# Minibinder mutants against a gamma-glutamylcyclotransferase

## The starting design

The starting design was a 63-residue minibinder with two helices, set against gamma-glutamylcyclotransferase from a Hyphomicrobiaceae bacterium. All structures were computed rather than measured, as was each verdict on whether binding rose, fell or held.

Target sequence: MANTRLLFVYGTLMSTARAAMGTGERARLDGVSRVVGPARVAGHLFDLGAYPGLVVKVAGGGGSGFVDGELRELHDEGAVFSWLDRYEGIDPIAPDDSEYRRELRKAWLTASGTEQHDALMAWVYIYQGPLDSAHLIASGRWPG

Starting binder sequence: MARPLTKAQLKRAIKKSNRSLEFLEEVIEENPGDPDSDEAKRAVRAYPETAAEIAELEEELNQ

A model of the two together, with the target as the first chain:
């Protein structure tokens, strides 16, 4: 079974993120991957207070239906996920109780002047925690 | 323009930041490669920033 080396990031792990949260993880990610380019994934982006979360389905919809971020090509995806899953709070013994889950999703590069028709398969951290205090980021782009 | 975080949001942010602090400790202590590597140096610089963020979040939680 083929695995992709692509990871889609949209929050504290983005190369442009300025938040203090994830500084170490972002720095390590930078050394073990390369930025392929800006991209988008279908979903809805929520402000969770100090960091964002991508949710695939939301009752009533909202926003553009896409989340903006970037694709990275990982040098060794297994090695990266061993610590990145921990940062995202994924408990391998109880994955359904974790704040995020990691799934393969379609991503589209959004490079300037060109949009590809073919989706790329990329790993995405999908938020599965509570939304009762969260605020929709209608633009789909996390400012931090 | 910072929106006040709820107590639940603060607790989750503190948990996530603490995992990051543990990560940094591991990079600094047990980096199997080169302790003078760029990664090790970045971790040493990031540690006090992460610790300060946790302290700020905890202070806000106790308000």
């Amino acid at each position: 079974m083929a695995n992709t080396r692509l990871l889609f990031v949209y929050g504290t792990l983005m190369s442009t993120a300025r938040a203090a949260m994830g500084t170490g993880e972002r720095a390590r990610l930078d050394g073990v991957s390369r930025v392929v380019g800006p991209a988008r994934v279908a979903g809805h982006l929520f402000d969770l207070g100090a960091y964002p979360g991508l949710v695939v389905k939301v009752a009533g919809g909202g926003g553009s239906g896409f989340v903006d971020g970037e694709l990275r090509e990982l040098h060794d995806e297994g090695a990266v996920f061993s610590w990145l899953d921990r940062y995202e709070g994924i408990d391998p013994i109880a994955p359904d109780d974790s704040e995020y889950r990691r799934e393969l999703r379609k991503a589209w590069l959004t490079a300037s002047g060109t949009e590809q028709h073919d989706a790329l398969m990329a790993w995405v951290y999908i938020y599965q925690g509570p939304l009762d205090s969260a605020h929709l980021i209608a633009s789909g782009r996390w400012p931090g | 323009m910072a929106r006040p975080l709820t107590k639940a949001q603060l607790k989750r942010a503190i948990k996530k930041s603490n995992r990051s602090l543990e990560f940094l400790e591991e990079v600094i202590e047990e980096n199997p490669g080169d302790p003078d590597s760029d990664e090790a140096k970045r971790a040493v610089r990031a540690y006090p920033e992460t610790a300060a963020e946790i302290a700020e979040l905890e202070e806000e939680l106790n308000q």

Binder helix 1 made most of the contacts. Its Lys16 lay against target Met21, Tyr51 and Tyr87 and paired with target Glu88, while its Arg19, Ser20, Phe23 and Glu26 met the target's helices. Helix 2 ran along target residues 20–28, and the binder's N-terminal loop reached target Asp47, Gly49 and His135. Each mutant was compared with its parent, the best design up to that point.

## Arg12→Ile, Phe23→Gly

Together, Arg12→Ile and Phe23→Gly were predicted to weaken binding. In helix 1, Ile12 gained contact with target Tyr51, but Gly23 gave up the ring's packing on target Gly24, Glu25, Arg28 and Trp83. Binder Glu39 also lost its salt bridge to target Arg28. The missing ring was the likelier cause.

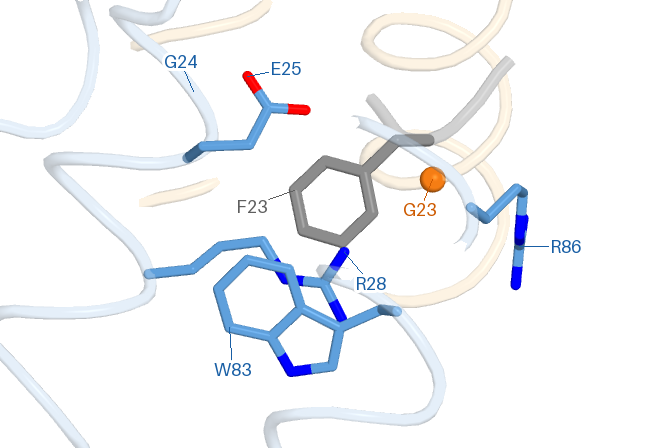
Phe23→Gly beside target Gly24, Glu25, Arg28, Trp83 and Arg86, with the old side chain gray, the new orange and target residues blue. Each close-up shows one of several predicted models, with close polar atoms joined by dashes; only those that persist from model to model count as bonds in the text.

## Arg3→Leu, Gln9→Leu, Leu24→Phe, Val27→Trp

This set was predicted to be very damaging, and the mutant could not be placed reliably. Leucines could not reproduce Arg3's salt bridge to target Asp47 or Gln9's hydrogen bonds to the target's Leu48 and Ser133 backbone. Positions 24 and 27, previously marginal, became bulkier. No single cause could be identified.

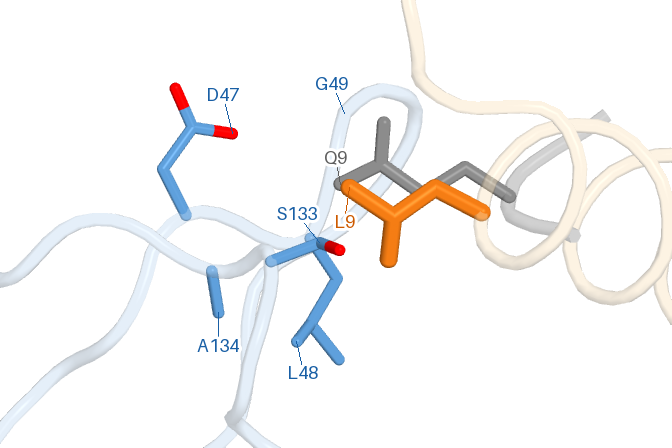
Gln9→Leu near target Asp47, Leu48, Gly49 and Ser133.

## Gln9→Thr, Lys16→Asn

Predicted binding fell sharply with Gln9→Thr and Lys16→Asn, and no dependable pose emerged. Both helix 1 side chains became shorter, and neutral asparagine could not replace lysine's salt bridge to target Glu88.

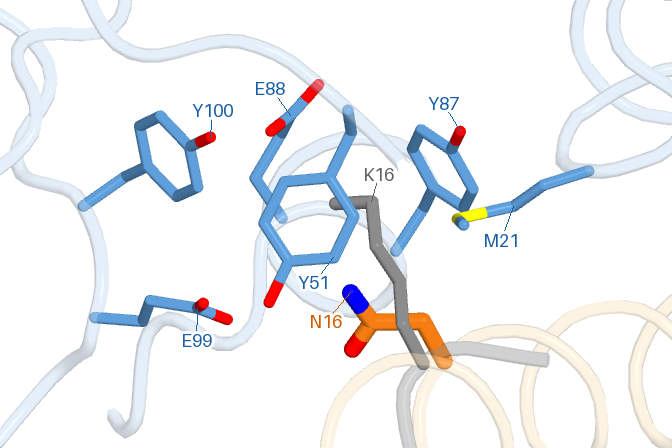
Lys16→Asn near target Met21, Tyr51, Tyr87 and Glu88.

## Lys16→Tyr

Lys16→Tyr alone was predicted to be very harmful. The tyrosine still packed on target Met21 and Tyr51 and found hydrogen bonds to target Glu99 and the Glu88 backbone. However, the Glu88 salt bridge and Tyr87 contacts vanished, as did binder Arg3's salt bridge. This site appeared to suit a slender, positive side chain.

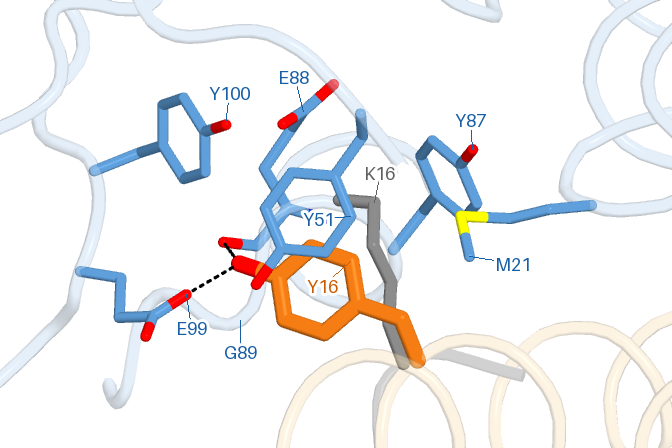
Lys16→Tyr among target Met21, Tyr51, Tyr87, Glu88 and Glu99.

## Arg19→Asn, Leu24→Phe, Asn31→Asp, Glu53→Asp

Computed binding went down with these mutations. Asn19 lacked arginine's hydrogen bonds to the backbone of target Arg86 and Tyr87, and Asp53 in helix 2 lost hold of target Met21. Phe24 gained packing on target Gly24 and Glu25, while position 31 stayed clear of the target. Shortening residues 19 and 53 probably outweighed that gain.

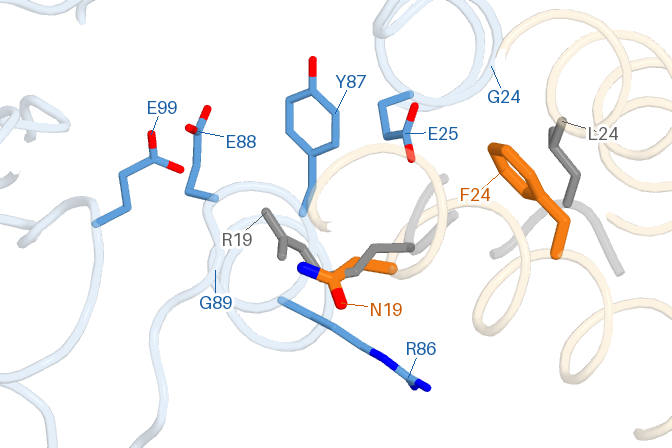
Arg19→Asn and Leu24→Phe near target Gly24, Glu25, Arg86 and Tyr87.

## Glu53→Leu

Glu53→Leu was predicted to strengthen binding. Leucine kept the packing on target Ala20 and Met21 but gave up a hydrogen bond to the Met21 backbone, and binder Glu49 newly engaged target Thr23. A hydrocarbon side chain probably suited this nonpolar patch better than a carboxylate. The mutant became the parent.

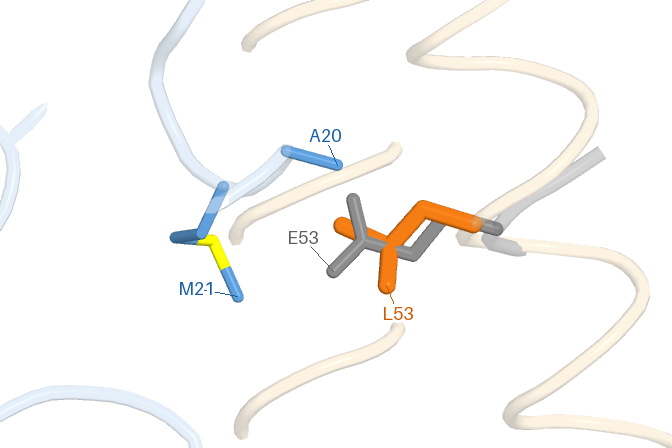
Glu53→Leu beside target Ala20 and Met21.

## Ala46→Asn

Ala46→Asn left predicted binding essentially unchanged. This helix 2 residue extended its packing from target Thr23 to Gly24, but binder Arg42 left target Ala27 and binder Glu49 lost its hydrogen bond to target Thr23. Gains and losses may have cancelled, and the parent was kept.

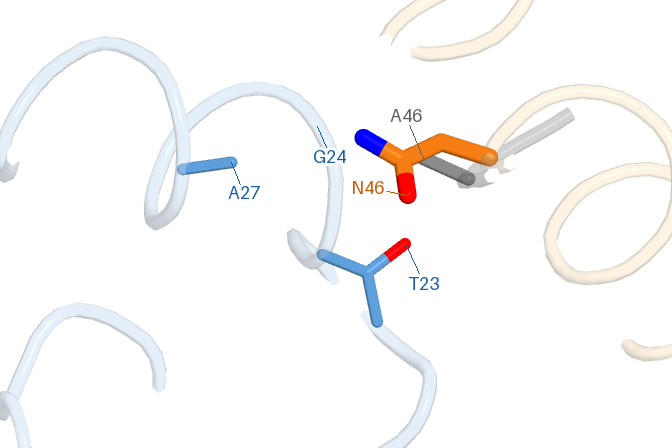
Ala46→Asn beside target Thr23, Gly24 and Ala27.

## Arg19→Trp

With Arg19→Trp, predicted binding was greatly reduced. Tryptophan rested on target Gly89 without arginine's hydrogen bonds to the target's Arg86 and Tyr87 backbone. Those carbonyls lay near a helix end, where a long, positive hydrogen-bond donor plausibly served better than a ring.

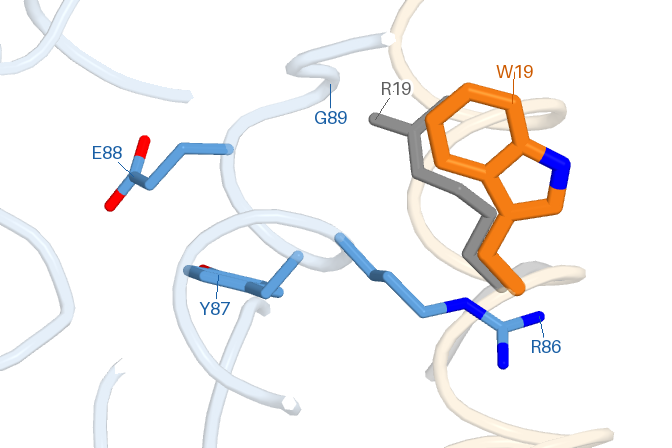
Arg19→Trp near target Arg86, Tyr87, Glu88 and Gly89.

## Ala13→Ser, Ser20→Gly

The pair Ala13→Ser and Ser20→Gly was predicted to be highly damaging. Ser13, like alanine, only grazed the target. Gly20 lost the hydrogen bond to target Glu25, and binder Lys16 lost its bond to the target's Tyr87 backbone. Glycine may also have loosened helix 1.

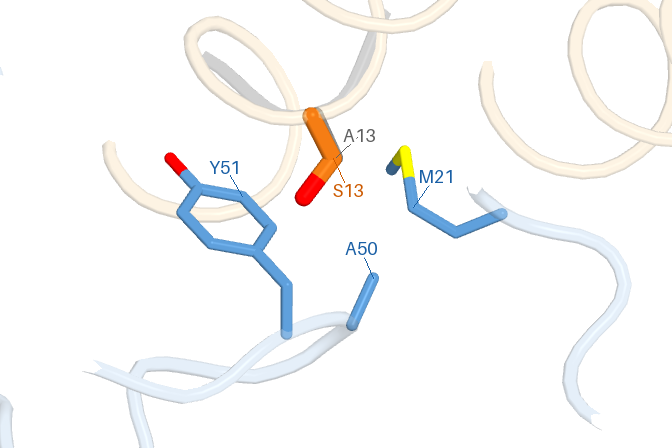
Ala13→Ser near target Met21, Ala50 and Tyr51.

## Lys16→Asn, Phe23→Leu, Val27→Ile, Glu39→Leu

Computed binding dropped steeply for this mutant. Asn16 hydrogen-bonded to target Tyr51 and Glu99, abandoning Met21, Tyr87 and Glu88. Leu23 contacted target Arg86 and Tyr87 instead of Arg28 and Trp83. Ile27 and Leu39 both lay against target Arg28, but the salt bridges from binder positions 16 and 39 were gone, a likely cost.

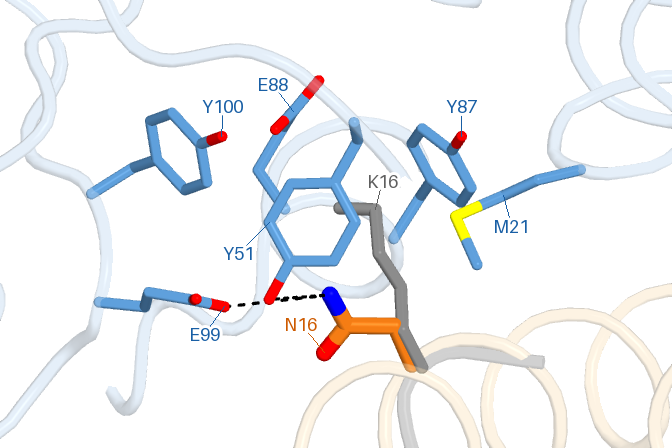
Lys16→Asn among target Tyr51, Tyr87, Glu88 and Glu99.

## Arg12→His, Arg19→Gln, Glu26→Leu, Glu39→Gln

These mutations were predicted to weaken binding severely, leaving the pose uncertain. Arg12 had been peripheral, but Arg19 had bonded to the target backbone, and Glu26 and Glu39 had paired with target Arg86 and Arg28. Removing these charges together probably undid the electrostatic match.

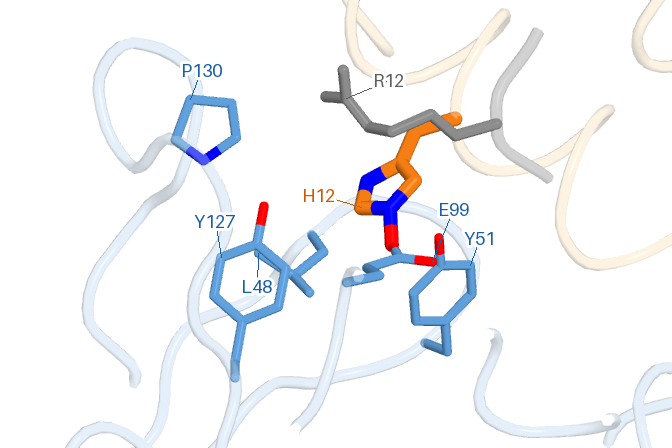
Arg12→His near target Tyr51, Glu99, Tyr127 and Pro130.

## Val27→Ile, Glu49→Ile

Val27→Ile with Glu49→Ile was predicted to be advantageous. Ile27 packed on target Arg28, which valine had only brushed. In helix 2, Ile49 traded a hydrogen bond to target Thr23 for packing on both Ala20 and Thr23. Either could have helped by adding nonpolar contact, and both passed into the new parent.

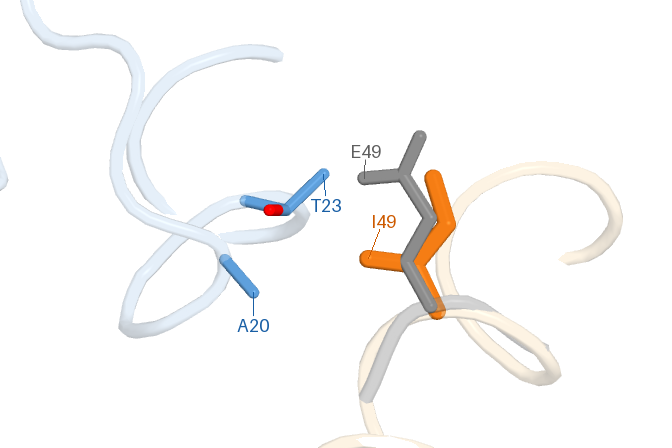
Glu49→Ile beside target Ala20 and Thr23.

## Gln9→Met, Lys16→Arg, Phe23→His, Ile49→Met

Predicted binding was reduced in this mutant. Arg16 kept lysine's packing and its salt bridge to target Glu88, but Met9 lost glutamine's backbone hydrogen bonds. His23 hydrogen-bonded to target Arg28 while packing only on Trp83, and Met49 lost target Ala20. Thinner packing may have been responsible.

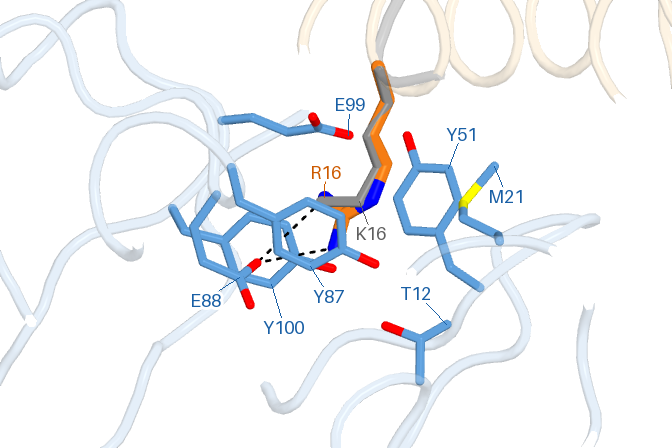
Lys16→Arg among target Met21, Tyr51, Tyr87 and Glu88.

## Leu5→Lys, Lys16→Arg, Glu39→Asp, Leu53→Arg

This combination was predicted to be strongly harmful. Lys5 added contact with target Ala50, and Arg16 again paired with target Glu88, though without the Tyr87 hydrogen bond. The shorter Asp39 made no salt bridge to target Arg28. Arg53 lost target Met21 and brought charge back to the nonpolar patch. Any of these losses could have contributed.

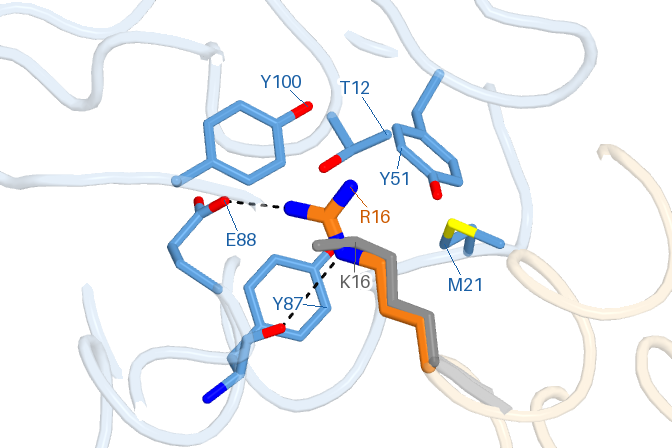
Lys16→Arg near target Met21, Tyr51, Tyr87 and Glu88.

## Gln9→Ser, Ser17→Thr, Ser20→Ala, Arg42→Leu

Computed binding went far down with this set, and no trustworthy complex was obtained. Ser17 had only skimmed target Met21, and Arg42 had rested on target Ala27. Ala20, like glycine earlier, lacked a hydroxyl for target Glu25, although neither was tested alone.

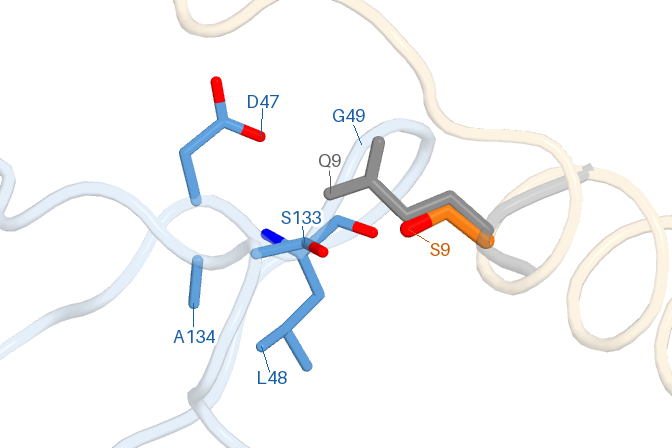
Gln9→Ser, laid onto the parent's pose, near target Asp47, Leu48, Gly49 and Ser133.

## Gln9→Glu, Ala13→Gly, Ser17→Ala, Pro48→Gly

These mutations were predicted to be helpful. Glu9 kept the packing on target Leu48 without glutamine's hydrogen bonds, so those were apparently dispensable. Ala17 settled against target Met21, Gly13 remained marginal, and Gly48 made no lasting contact. Binder Arg19 gained a salt bridge to target Glu99, and binder Arg3 a hydrogen bond to the target's Asp47 backbone. Smaller residues may have let helix 1 seat better. The whole set was carried forward.

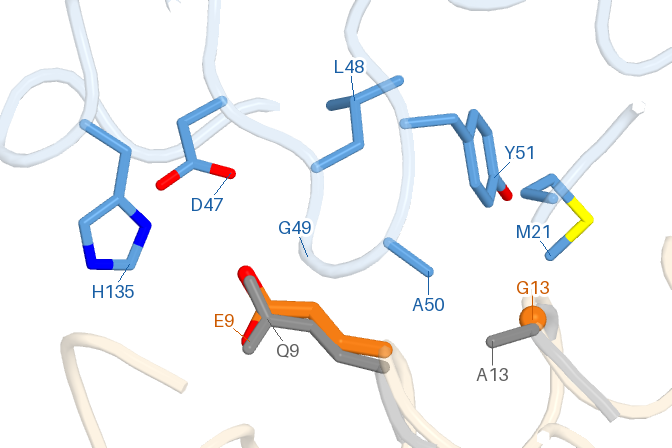
Gln9→Glu and Ala13→Gly near target Met21, Leu48, Ala50 and Tyr51.

## Met1→Phe, Pro32→Lys, Lys41→Val, Ala46→Asn

Predicted binding was improved by this set, which was retained. Phe1 gave the binder's N-terminus a contact with target Ala50. Asn46 packed on target Thr23 and Gly24 and now hydrogen-bonded to the Thr23 backbone. Lys32 and Val41 stayed off the interface. Because Ala46→Asn had been neutral in an earlier parent, the gain could not be assigned to it alone.

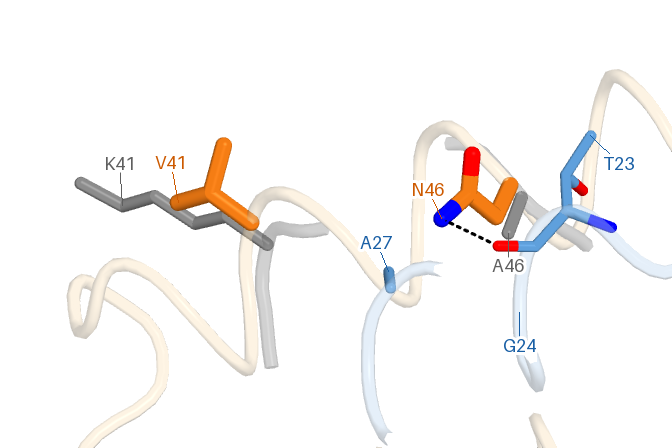
Ala46→Asn and Lys41→Val, shown with target Thr23, Gly24 and Ala27.

## The final design

That last mutant was the best overall, with a confidently modelled interface and far better predicted binding than the start. It carried Met1→Phe, Gln9→Glu, Ala13→Gly, Ser17→Ala, Val27→Ile, Pro32→Lys, Lys41→Val, Ala46→Asn, Pro48→Gly, Glu49→Ile and Glu53→Leu.

Final binder sequence: FARPLTKAELKRGIKKANRSLEFLEEIIEENKGDPDSDEAVRAVRNYGITAALIAELEEELNQ

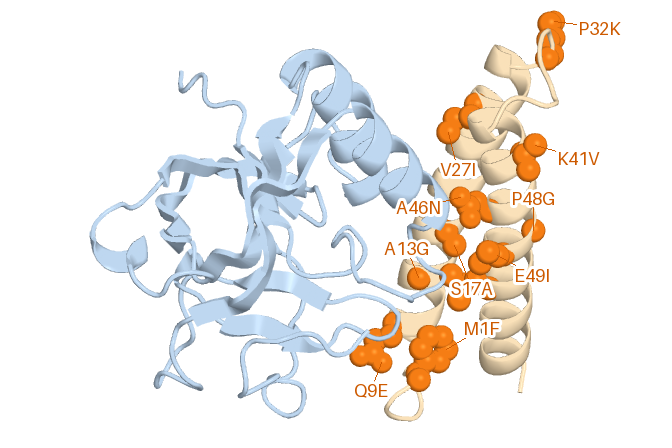
The final complex, with the target pale blue, the binder pale orange and side chains that differ from the start as orange spheres.

## What the target wants

The predictions favored a polar core on binder helix 1: Lys16 reaching past target Met21, Tyr51 and Tyr87 to Glu88, and Arg19 donating hydrogen bonds to the target's Arg86 and Tyr87 backbone. An aromatic replacement at either position was enough to lower predicted binding sharply.

On evidence from combined mutations only, they also favored Ser20's hydroxyl at target Glu25, Phe23's ring against target Arg28 and Trp83, and glutamates at binder positions 26 and 39 for target Arg86 and Arg28. Binder Arg3 paired with target Asp47 in every parent.

Around that core, the predictions favored nonpolar residues: most clearly Leu53 on target Ala20 and Met21, and less certainly Ile49, Ala17, Ile27 and Phe1. They argued against putting charge at binder position 53, shortening or neutralizing the charged anchors, and stripping the side chains from positions 20 and 23.